Researcher: The target is a HicB family antitoxin from a type II toxin-antitoxin system of unclassified Syntrophobacterales: MGQIYTALIRKSKLEYVAVCLELNITARGTDIADIETNLKNAIEVYLEDVKEHPETIVSPISTEELIEFLV

The starting nanobody is: QVQLVETGGGLVQAGGSLRLSCVASGGTSSILDVGWFRQAPGKERDFVAGIRWRSGRTYYQDSVKGRFTISRDNAKNTVYLQMNSLKPEDTAVYYCKALILTDRRSLDFDSVWGRGTLVTVSS

Folding the sequences together gives this model.
């Protein structure tokens, strides 16, 4: 069973910032390749940590948090 | 704040070996992944090898698979890159990068880069 994650990437003045909507994970990078690599690795590391802590509640980004990301 | 220092670069003949070290200090409990990257003159910085901090799982760019080995020493907060069968095309400045968790509450991730260490492979 494949898992699909949705990322929003934006550029601010000096860096790229990305958020994974389903997991509410944020990453930063200096260029597109860097930000994509950082977000992918962050998701993988987070999911490994959740397996060790099954009590963890995984929640998507809230509307309020998404608005903050976009401004 | 995490700081990374690379050592072990130098001049070596083709077919030779070098071992790079990346020593991490300051806030190392936030480190999740460490990787080696390299940048040759006039080229973009390329991924070489990485290691997941907790699990120890390693991964490599195809061009170095079988020749390079990444490893770590938990007691010393040090990641190594053993480079064997070196070729002139391996000549580059090698950088250590750590993926860190900057805010556990908001799951915010960033990276920290070392200063780089020069590896020159002569034919």
């Amino acid at each position: 069973m494949g898992q699909i994650y949705t990322a929003l990437i934006r550029k601010s003045k000096l860096e790229y910032v990305a958020v994974c909507l389903e997991l509410n994970i944020t990453a930063r990078g200096t260029d597109i390749a860097d930000i994509e690599t950082n977000l992918k690795n962050a998701i993988e590391v987070y999911l490994e940590d959740v397996k060790e802590h099954p009590e963890t509640i995984v929640s998507p980004i809230s509307t309020e948090e998404l608005i903050e990301f976009l401004v | 704040q995490v700081q990374l220092v690379e050592t072990g670069g130098g001049l070596v003949q083709a077919g030779g070996s070098l071992r790079l070290s990346c020593v991490a200090s300051g806030g190392t409990s936030s480190i999740l992944d460490v990787g080696w990257f390299r940048q040759a003159p006039g080229k973009e910085r390329d991924f070489v090898a990485g290691i997941r901090w907790r699990s120890g799982r390693t991964y490599y760019q195809d061009s170095v698979k079988g020749r390079f080995t990444i490893s770590r020493d938990n007691a010393k907060n040090t990641v190594y890159l053993q480079m064997n069968s070196l070729k002139p095309e391996d000549t580059a400045v090698y950088y250590c990068k750590a993926l860190i968790l900057t805010d556990r509450r908001s799951l915010d991730f960033d990276s920290v880069w070392g200063r780089g260490t020069l590896v020159t492979v002569s034919s």

What does the site look like?

Modeller: Target strand residues I25 to R28 lie beside a helical surface bearing A42, V45, Y46 and the acids D34, E44, E48 and D49. The binder's CDR3 pairs with the strand, while its CDR2 arginines meet the helix. Numbering is sequential along each chain. All structures and outcomes here are computed, not measured.

Researcher: Take the binder mutant T102->N + D108->T, both in CDR3. T102 has no steady contact; D108 touches target T26 and forms a salt bridge with R28.

Modeller: Predicted affinity increases, making this the running best. T108 still touches T26, N102 stays free, and binder D110 takes over the bridge to R28, which may make a second acid unnecessary. Binder F37 and Y59 gain contacts with target T37 and N41, respectively.

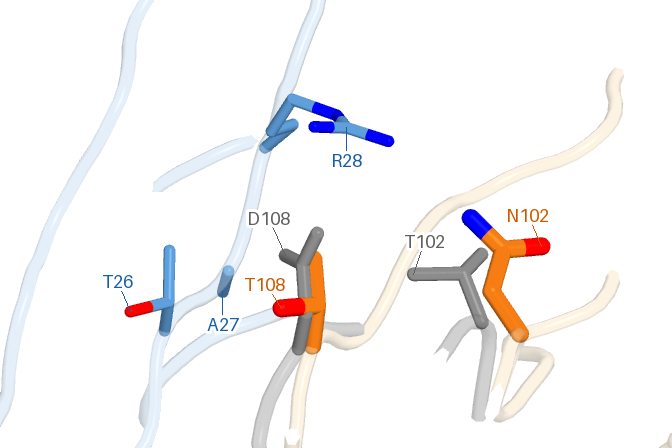
D108->T + T102->N near target T26 and R28, with old side chains gray, new ones orange and target residues blue. Each close-up shows one of several predicted models, with close polar atoms joined by dashes; only those that persist from model to model count as bonds in the text.

Researcher: What about R52->I + T108->K? R52, in CDR2, bridges target E44 and E48 and rests on V45; T108 touches T26.

Modeller: Predicted affinity decreases, with no reliable pose. Isoleucine cannot pair with acids, and lysine may repel target R28; either could be responsible.

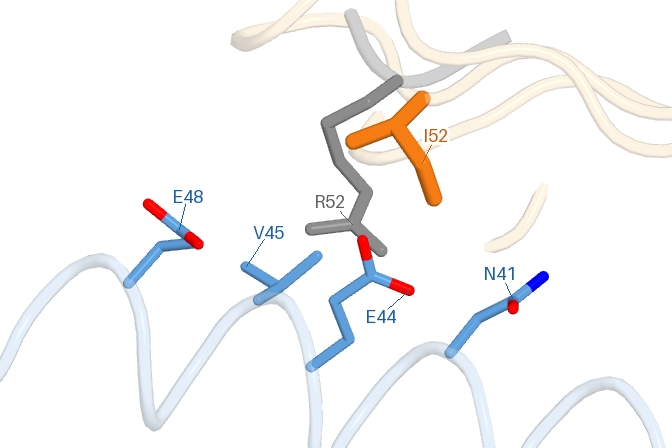
R52->I beside target E44, V45 and E48.

Researcher: And L107->N + S111->F in CDR3? L107 lies against target I25 and Y46 and pairs its backbone with T26. S111 hydrogen-bonds to D34 and N38.

Modeller: Predicted affinity decreases, and the placement is uncertain. Phenylalanine lacks serine's hydroxyl, but the two swaps cannot be separated.

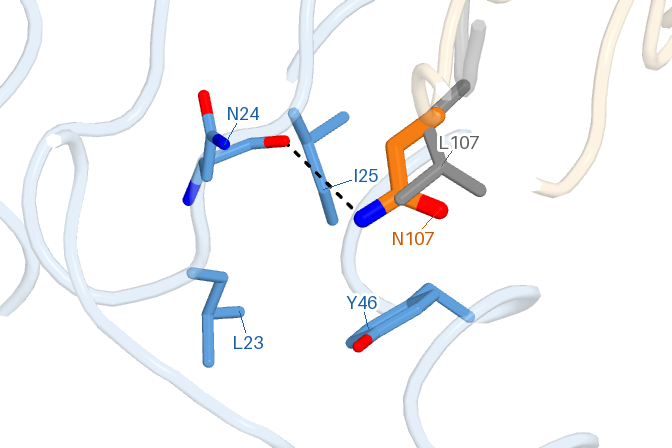
L107->N beside target I25 and Y46.

Researcher: Next, R57->I + F109->Q. CDR2's R57 bridges target E44 and E48. CDR3's F109 nestles against I25, A27 and A42, with backbone bonds to T26 and R28.

Modeller: Predicted affinity decreases sharply, leaving no dependable pose. Losing both charge pairing and a hydrophobic anchor is a plausible cause.

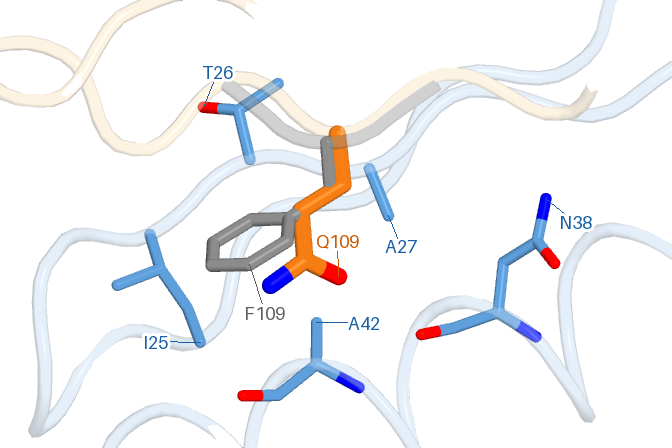
F109->Q, overlaid on the earlier pose, near target I25, A27 and A42.

Researcher: How about L107->N + D110->Q? L107 sits on target I25 and Y46, and D110 bridges R28.

Modeller: The model cannot place this mutant firmly, and predicted affinity decreases. Neutral glutamine gives up the salt bridge, though the other swap may contribute.

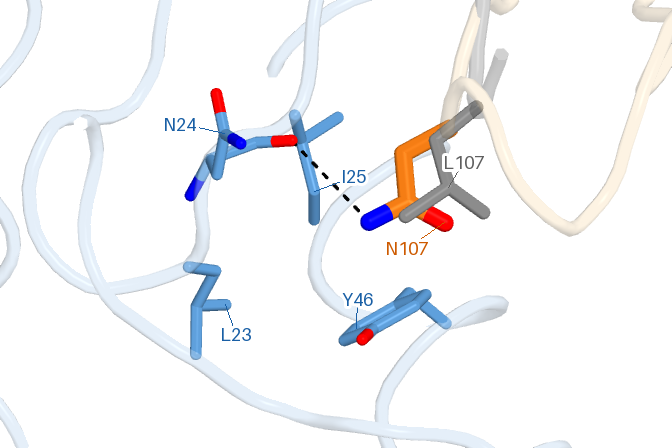
L107->N near target N24, I25 and Y46.

Researcher: Consider D33->G + R54->S. D33, in CDR1, grazes target N41; R54, in CDR2, bridges D49 and E52.

Modeller: There is a large decrease in predicted affinity, and no trustworthy pose. Serine forfeits the charge pairing, and glycine may loosen CDR1.

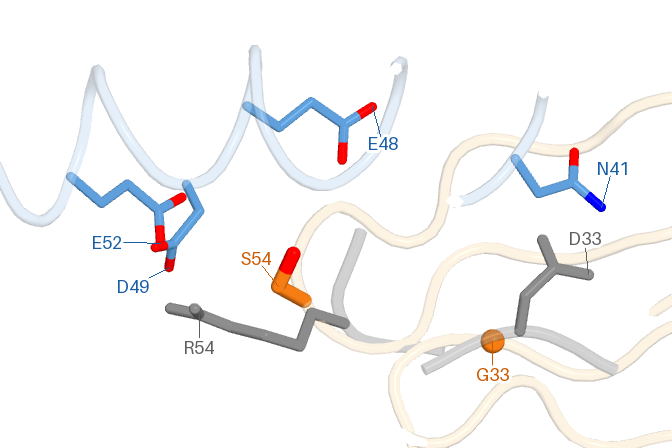
R54->S + D33->G near target N41, D49 and E52.

Researcher: And D33->E alone, at that glancing contact with target N41?

Modeller: Predicted affinity decreases, and the pose becomes doubtful. So faint a contact doesn't explain this; perhaps the longer side chain fits poorly.

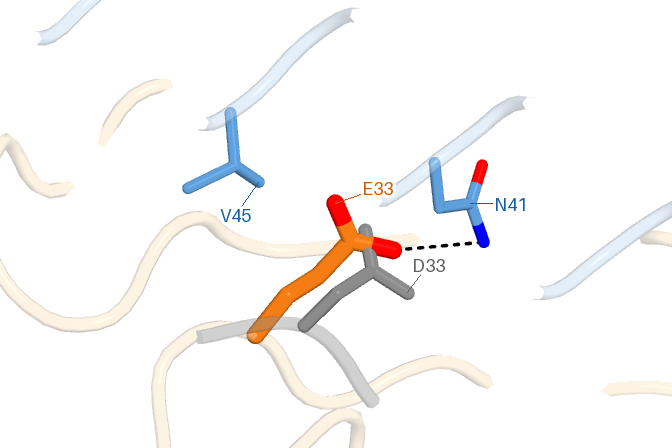
D33->E near target N41 and V45.

Researcher: What does L32->A do? This CDR1 leucine leans on target V45.

Modeller: It increases predicted affinity and joins the running best. Alanine still reaches V45, suggesting a small side chain suffices. Binder S55 gains a hydrogen bond to target E48 and L99 contacts A42, although hydrogen bonds to N41 and D34 from binder Y59, S111 and W113 disappear.

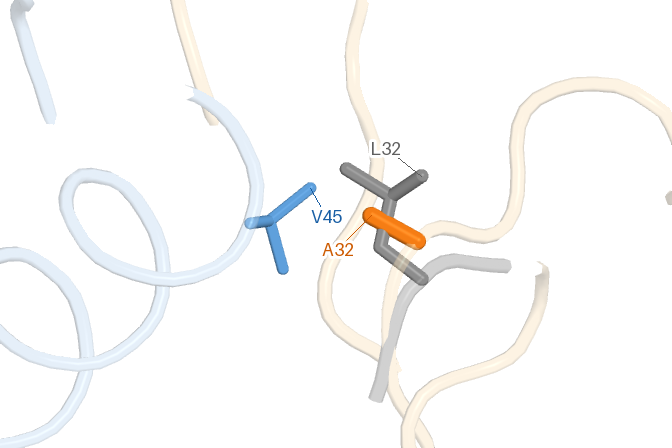
L32->A beside target V45.

Researcher: Then R54->Y + F109->Y? R54 now bridges target D49 and hydrogen-bonds to H53; F109 sits among I25, A27 and A42.

Modeller: Predicted affinity decreases. Y109 keeps those contacts, but Y54 finds no steady partner. The lost bridge may matter, as may a hydroxyl in nonpolar surroundings.

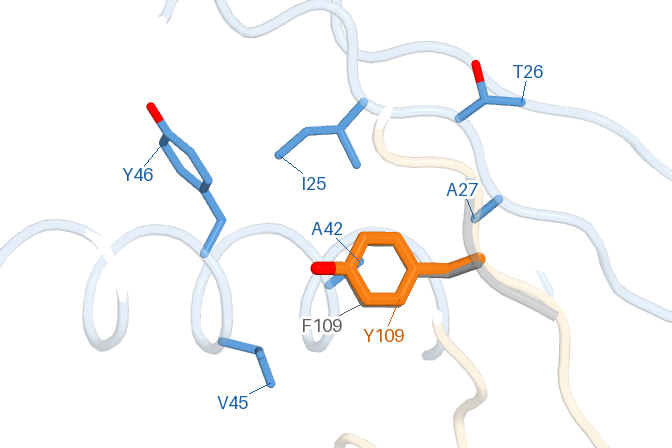
F109->Y among target I25, A27 and A42.

Researcher: Take R54->T + N102->Y + T108->G. R54 holds target D49 and H53, N102 is free, and T108 touches T26.

Modeller: Again predicted affinity decreases. Y102 reaches target R28, but T54 loses its partners, G108 only brushes T26, and binder S55 releases E48. The losses apparently outweigh the gain.

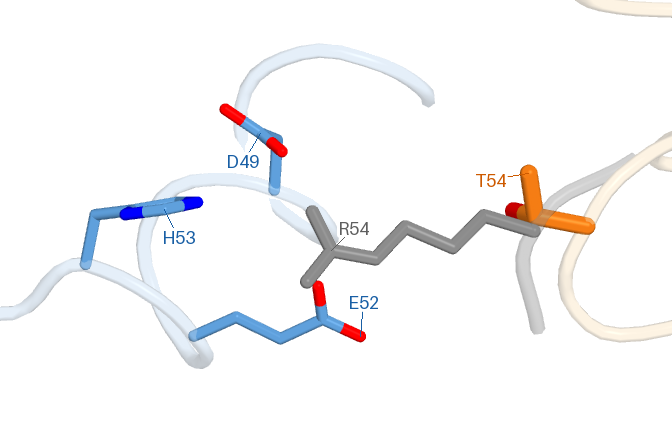
R54->T near target D49, E52 and H53.

Researcher: What of R104->P + R105->E in CDR3? R104 bridges target D49; R105 has no lasting contact.

Modeller: Predicted affinity increases, and both swaps enter the running best. Neither new residue holds the target steadily, so contacts don't explain the gain. Proline might stiffen the loop.

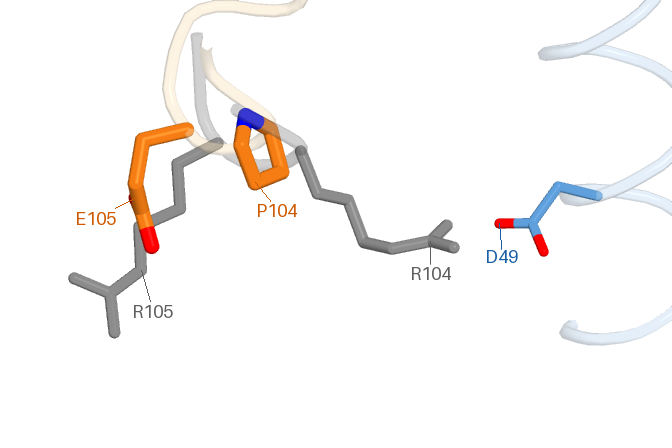
R104->P + R105->E near target D49.

Researcher: Now R52->T + K97->S + F109->L. R52 engages target N41, E44 and E48. CDR3's K97 bridges D34 and hydrogen-bonds to N38. F109 rests on I25, A27 and A42.

Modeller: Predicted affinity decreases steeply, without a credible pose. Two positive charges and an aromatic ring go together, so no single loss takes the blame.

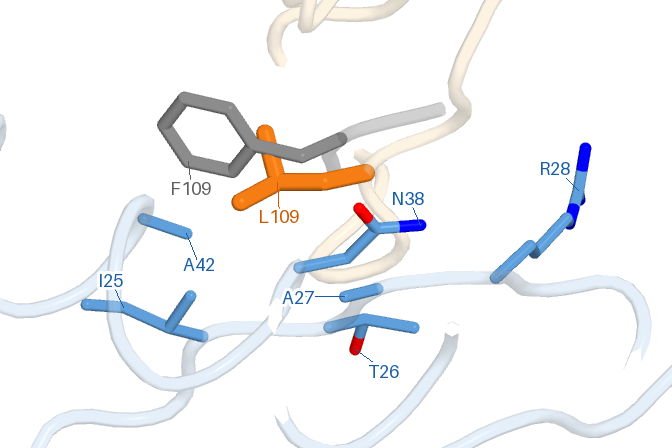
F109->L, overlaid on the earlier pose, near target I25, A27 and A42.

Researcher: And K97->R + F109->W, where K97 holds target D34 and N38, and F109 meets I25, A27 and A42?

Modeller: The decrease in predicted affinity is large. R97 merely skims target N41. W109 keeps the backbone bonds but sits on A42 and V45, while binder A32 and L99 lose packing. The larger side chains probably fit poorly, despite similar chemistry.

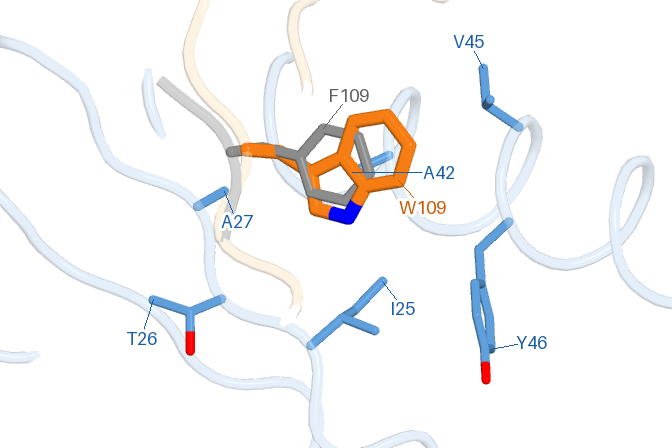
F109->W among target I25, A42 and V45.

Researcher: How does L107->S + D110->N fare? L107 contacts target I25 and Y46; D110 bridges R28.

Modeller: Predicted affinity decreases greatly. S107 retains I25 and the backbone bond but misses Y46, and N110 touches R28 without charge pairing. Binder S111 and W113 regain bonds to target D34, apparently too little to compensate.

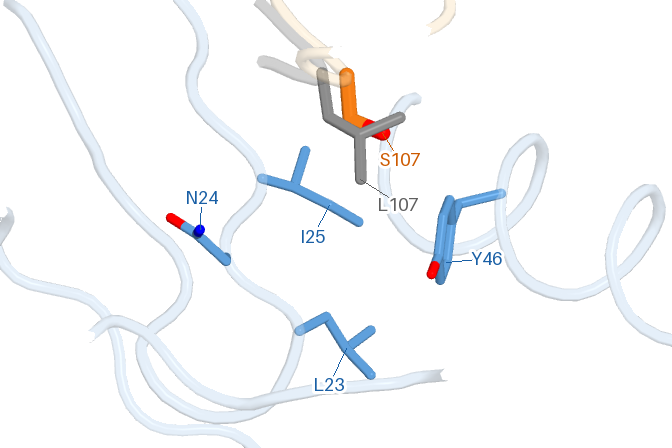
L107->S beside target I25 and Y46.

Researcher: And W53->T + L107->E? CDR2's W53 has no steady target contact; L107 spans I25 and Y46.

Modeller: Another large decrease in predicted affinity. E107 keeps Y46 and the backbone bond but loses I25, and T53 stays free. A charge may suit this patch badly, or tryptophan may support CDR2.

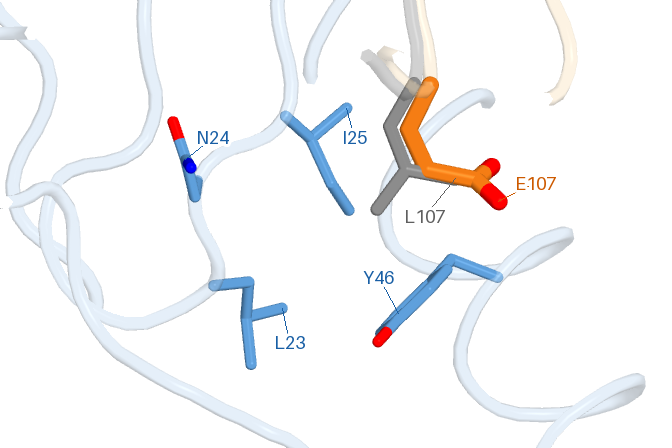
L107->E beside target I25 and Y46.

Researcher: What about R52->L + K97->S? R52 engages target N41, E44 and E48; K97 engages D34 and N38.

Modeller: Predicted affinity decreases heavily, and no pose is convincing. With F109 intact, this suggests at least one of these basic residues is needed.

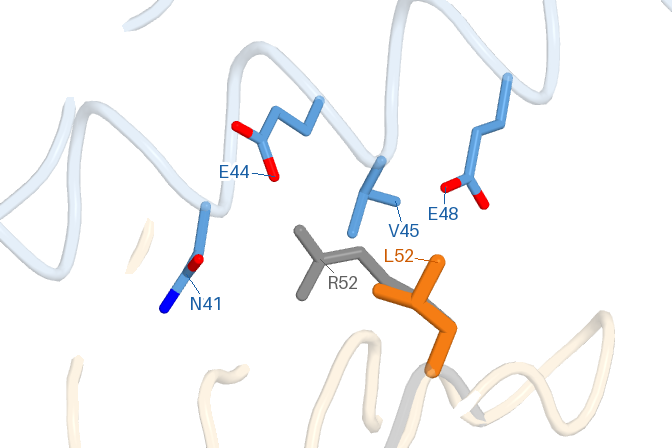
R52->L, overlaid on the earlier pose, near target E44 and E48.

Researcher: And R57->Y + F109->L, at the bridges to target E44 and E48 and the contacts with I25, A27 and A42?

Modeller: Predicted affinity decreases markedly, with the placement unresolved. Tyrosine has no positive charge, and leucine may underfill the ring's space.

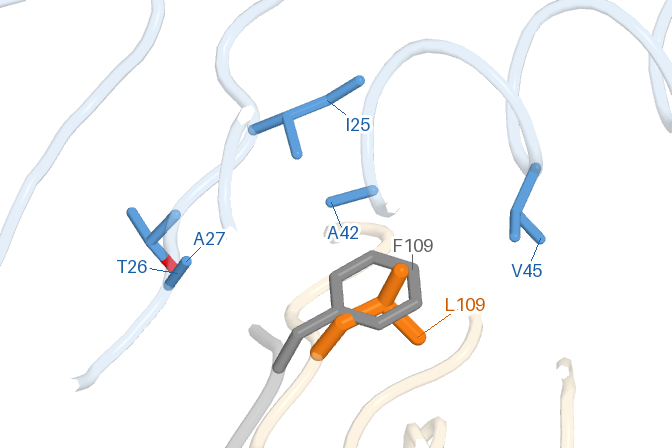
F109->L near target I25, A27 and A42.

Researcher: What does S106->A do? This CDR3 serine just brushes target N24.

Modeller: Predicted affinity is essentially unchanged, so the running best stands. Alanine brushes N24 too; the hydroxyl seems dispensable.

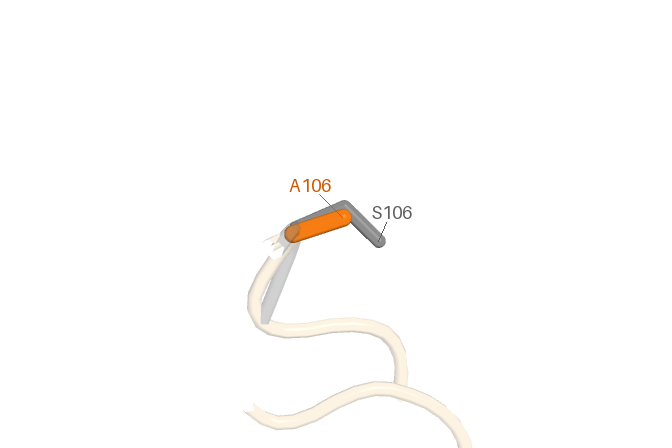
S106->A in close-up, with no target residue near enough to draw.

Researcher: Take N102->T + S106->T + L107->N. N102 is free, S106 skims target N24, and L107 lies on I25 and Y46.

Modeller: Predicted affinity increases, giving a new running best. N107 keeps both contacts and the backbone bond to T26, while T102 and T106 graze R28 and N24, respectively. Binder R52 adds packing on target E44, though D110 nears the like-charged E15. The earlier N107 mutants may therefore have suffered from their partner swaps or different background. No single swap earns the credit here.

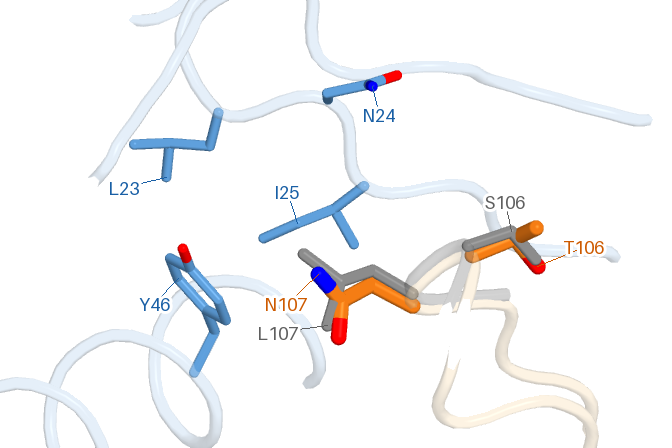
L107->N + S106->T near target N24, I25 and Y46.

Researcher: Which design is best overall?

Modeller: That one, with a confident pose and a large increase in predicted affinity over the start. It carries L32->A + R104->P + R105->E + S106->T + L107->N + D108->T, with position 102 back to threonine: QVQLVETGGGLVQAGGSLRLSCVASGGTSSIADVGWFRQAPGKERDFVAGIRWRSGRTYYQDSVKGRFTISRDNAKNTVYLQMNSLKPEDTAVYYCKALILTDPETNTFDSVWGRGTLVTVSS

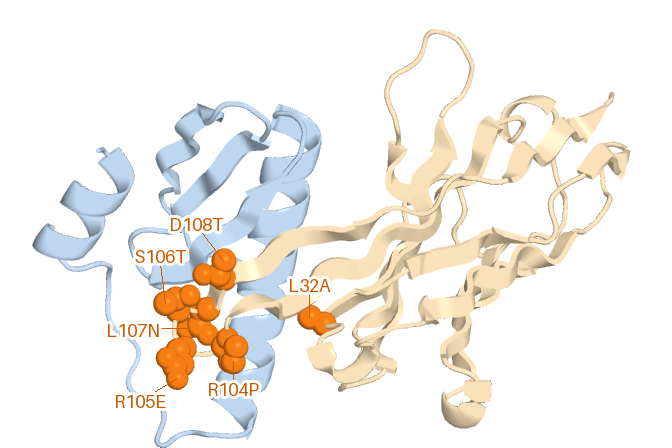
The final complex, target pale blue and binder pale orange, with side chains changed from the start as orange spheres.

Researcher: What does this target want from a binder?

Modeller: The predictions favor CDR3 backbone pairing with target T26 and R28, and phenylalanine at binder 109 against I25, A27 and A42. They favor binder R52 and R57 facing target E44 and E48, K97 facing D34, and L99 against the helix. Position 107 does best with leucine or asparagine, reaching both target I25 and Y46, and alanine suits 32.

They disfavor lengthening binder D33, and mutants that remove those positive charges or replace R54, F109, D110 or S111. Those swaps, except at D33, always came with others, so their individual costs remain inferences.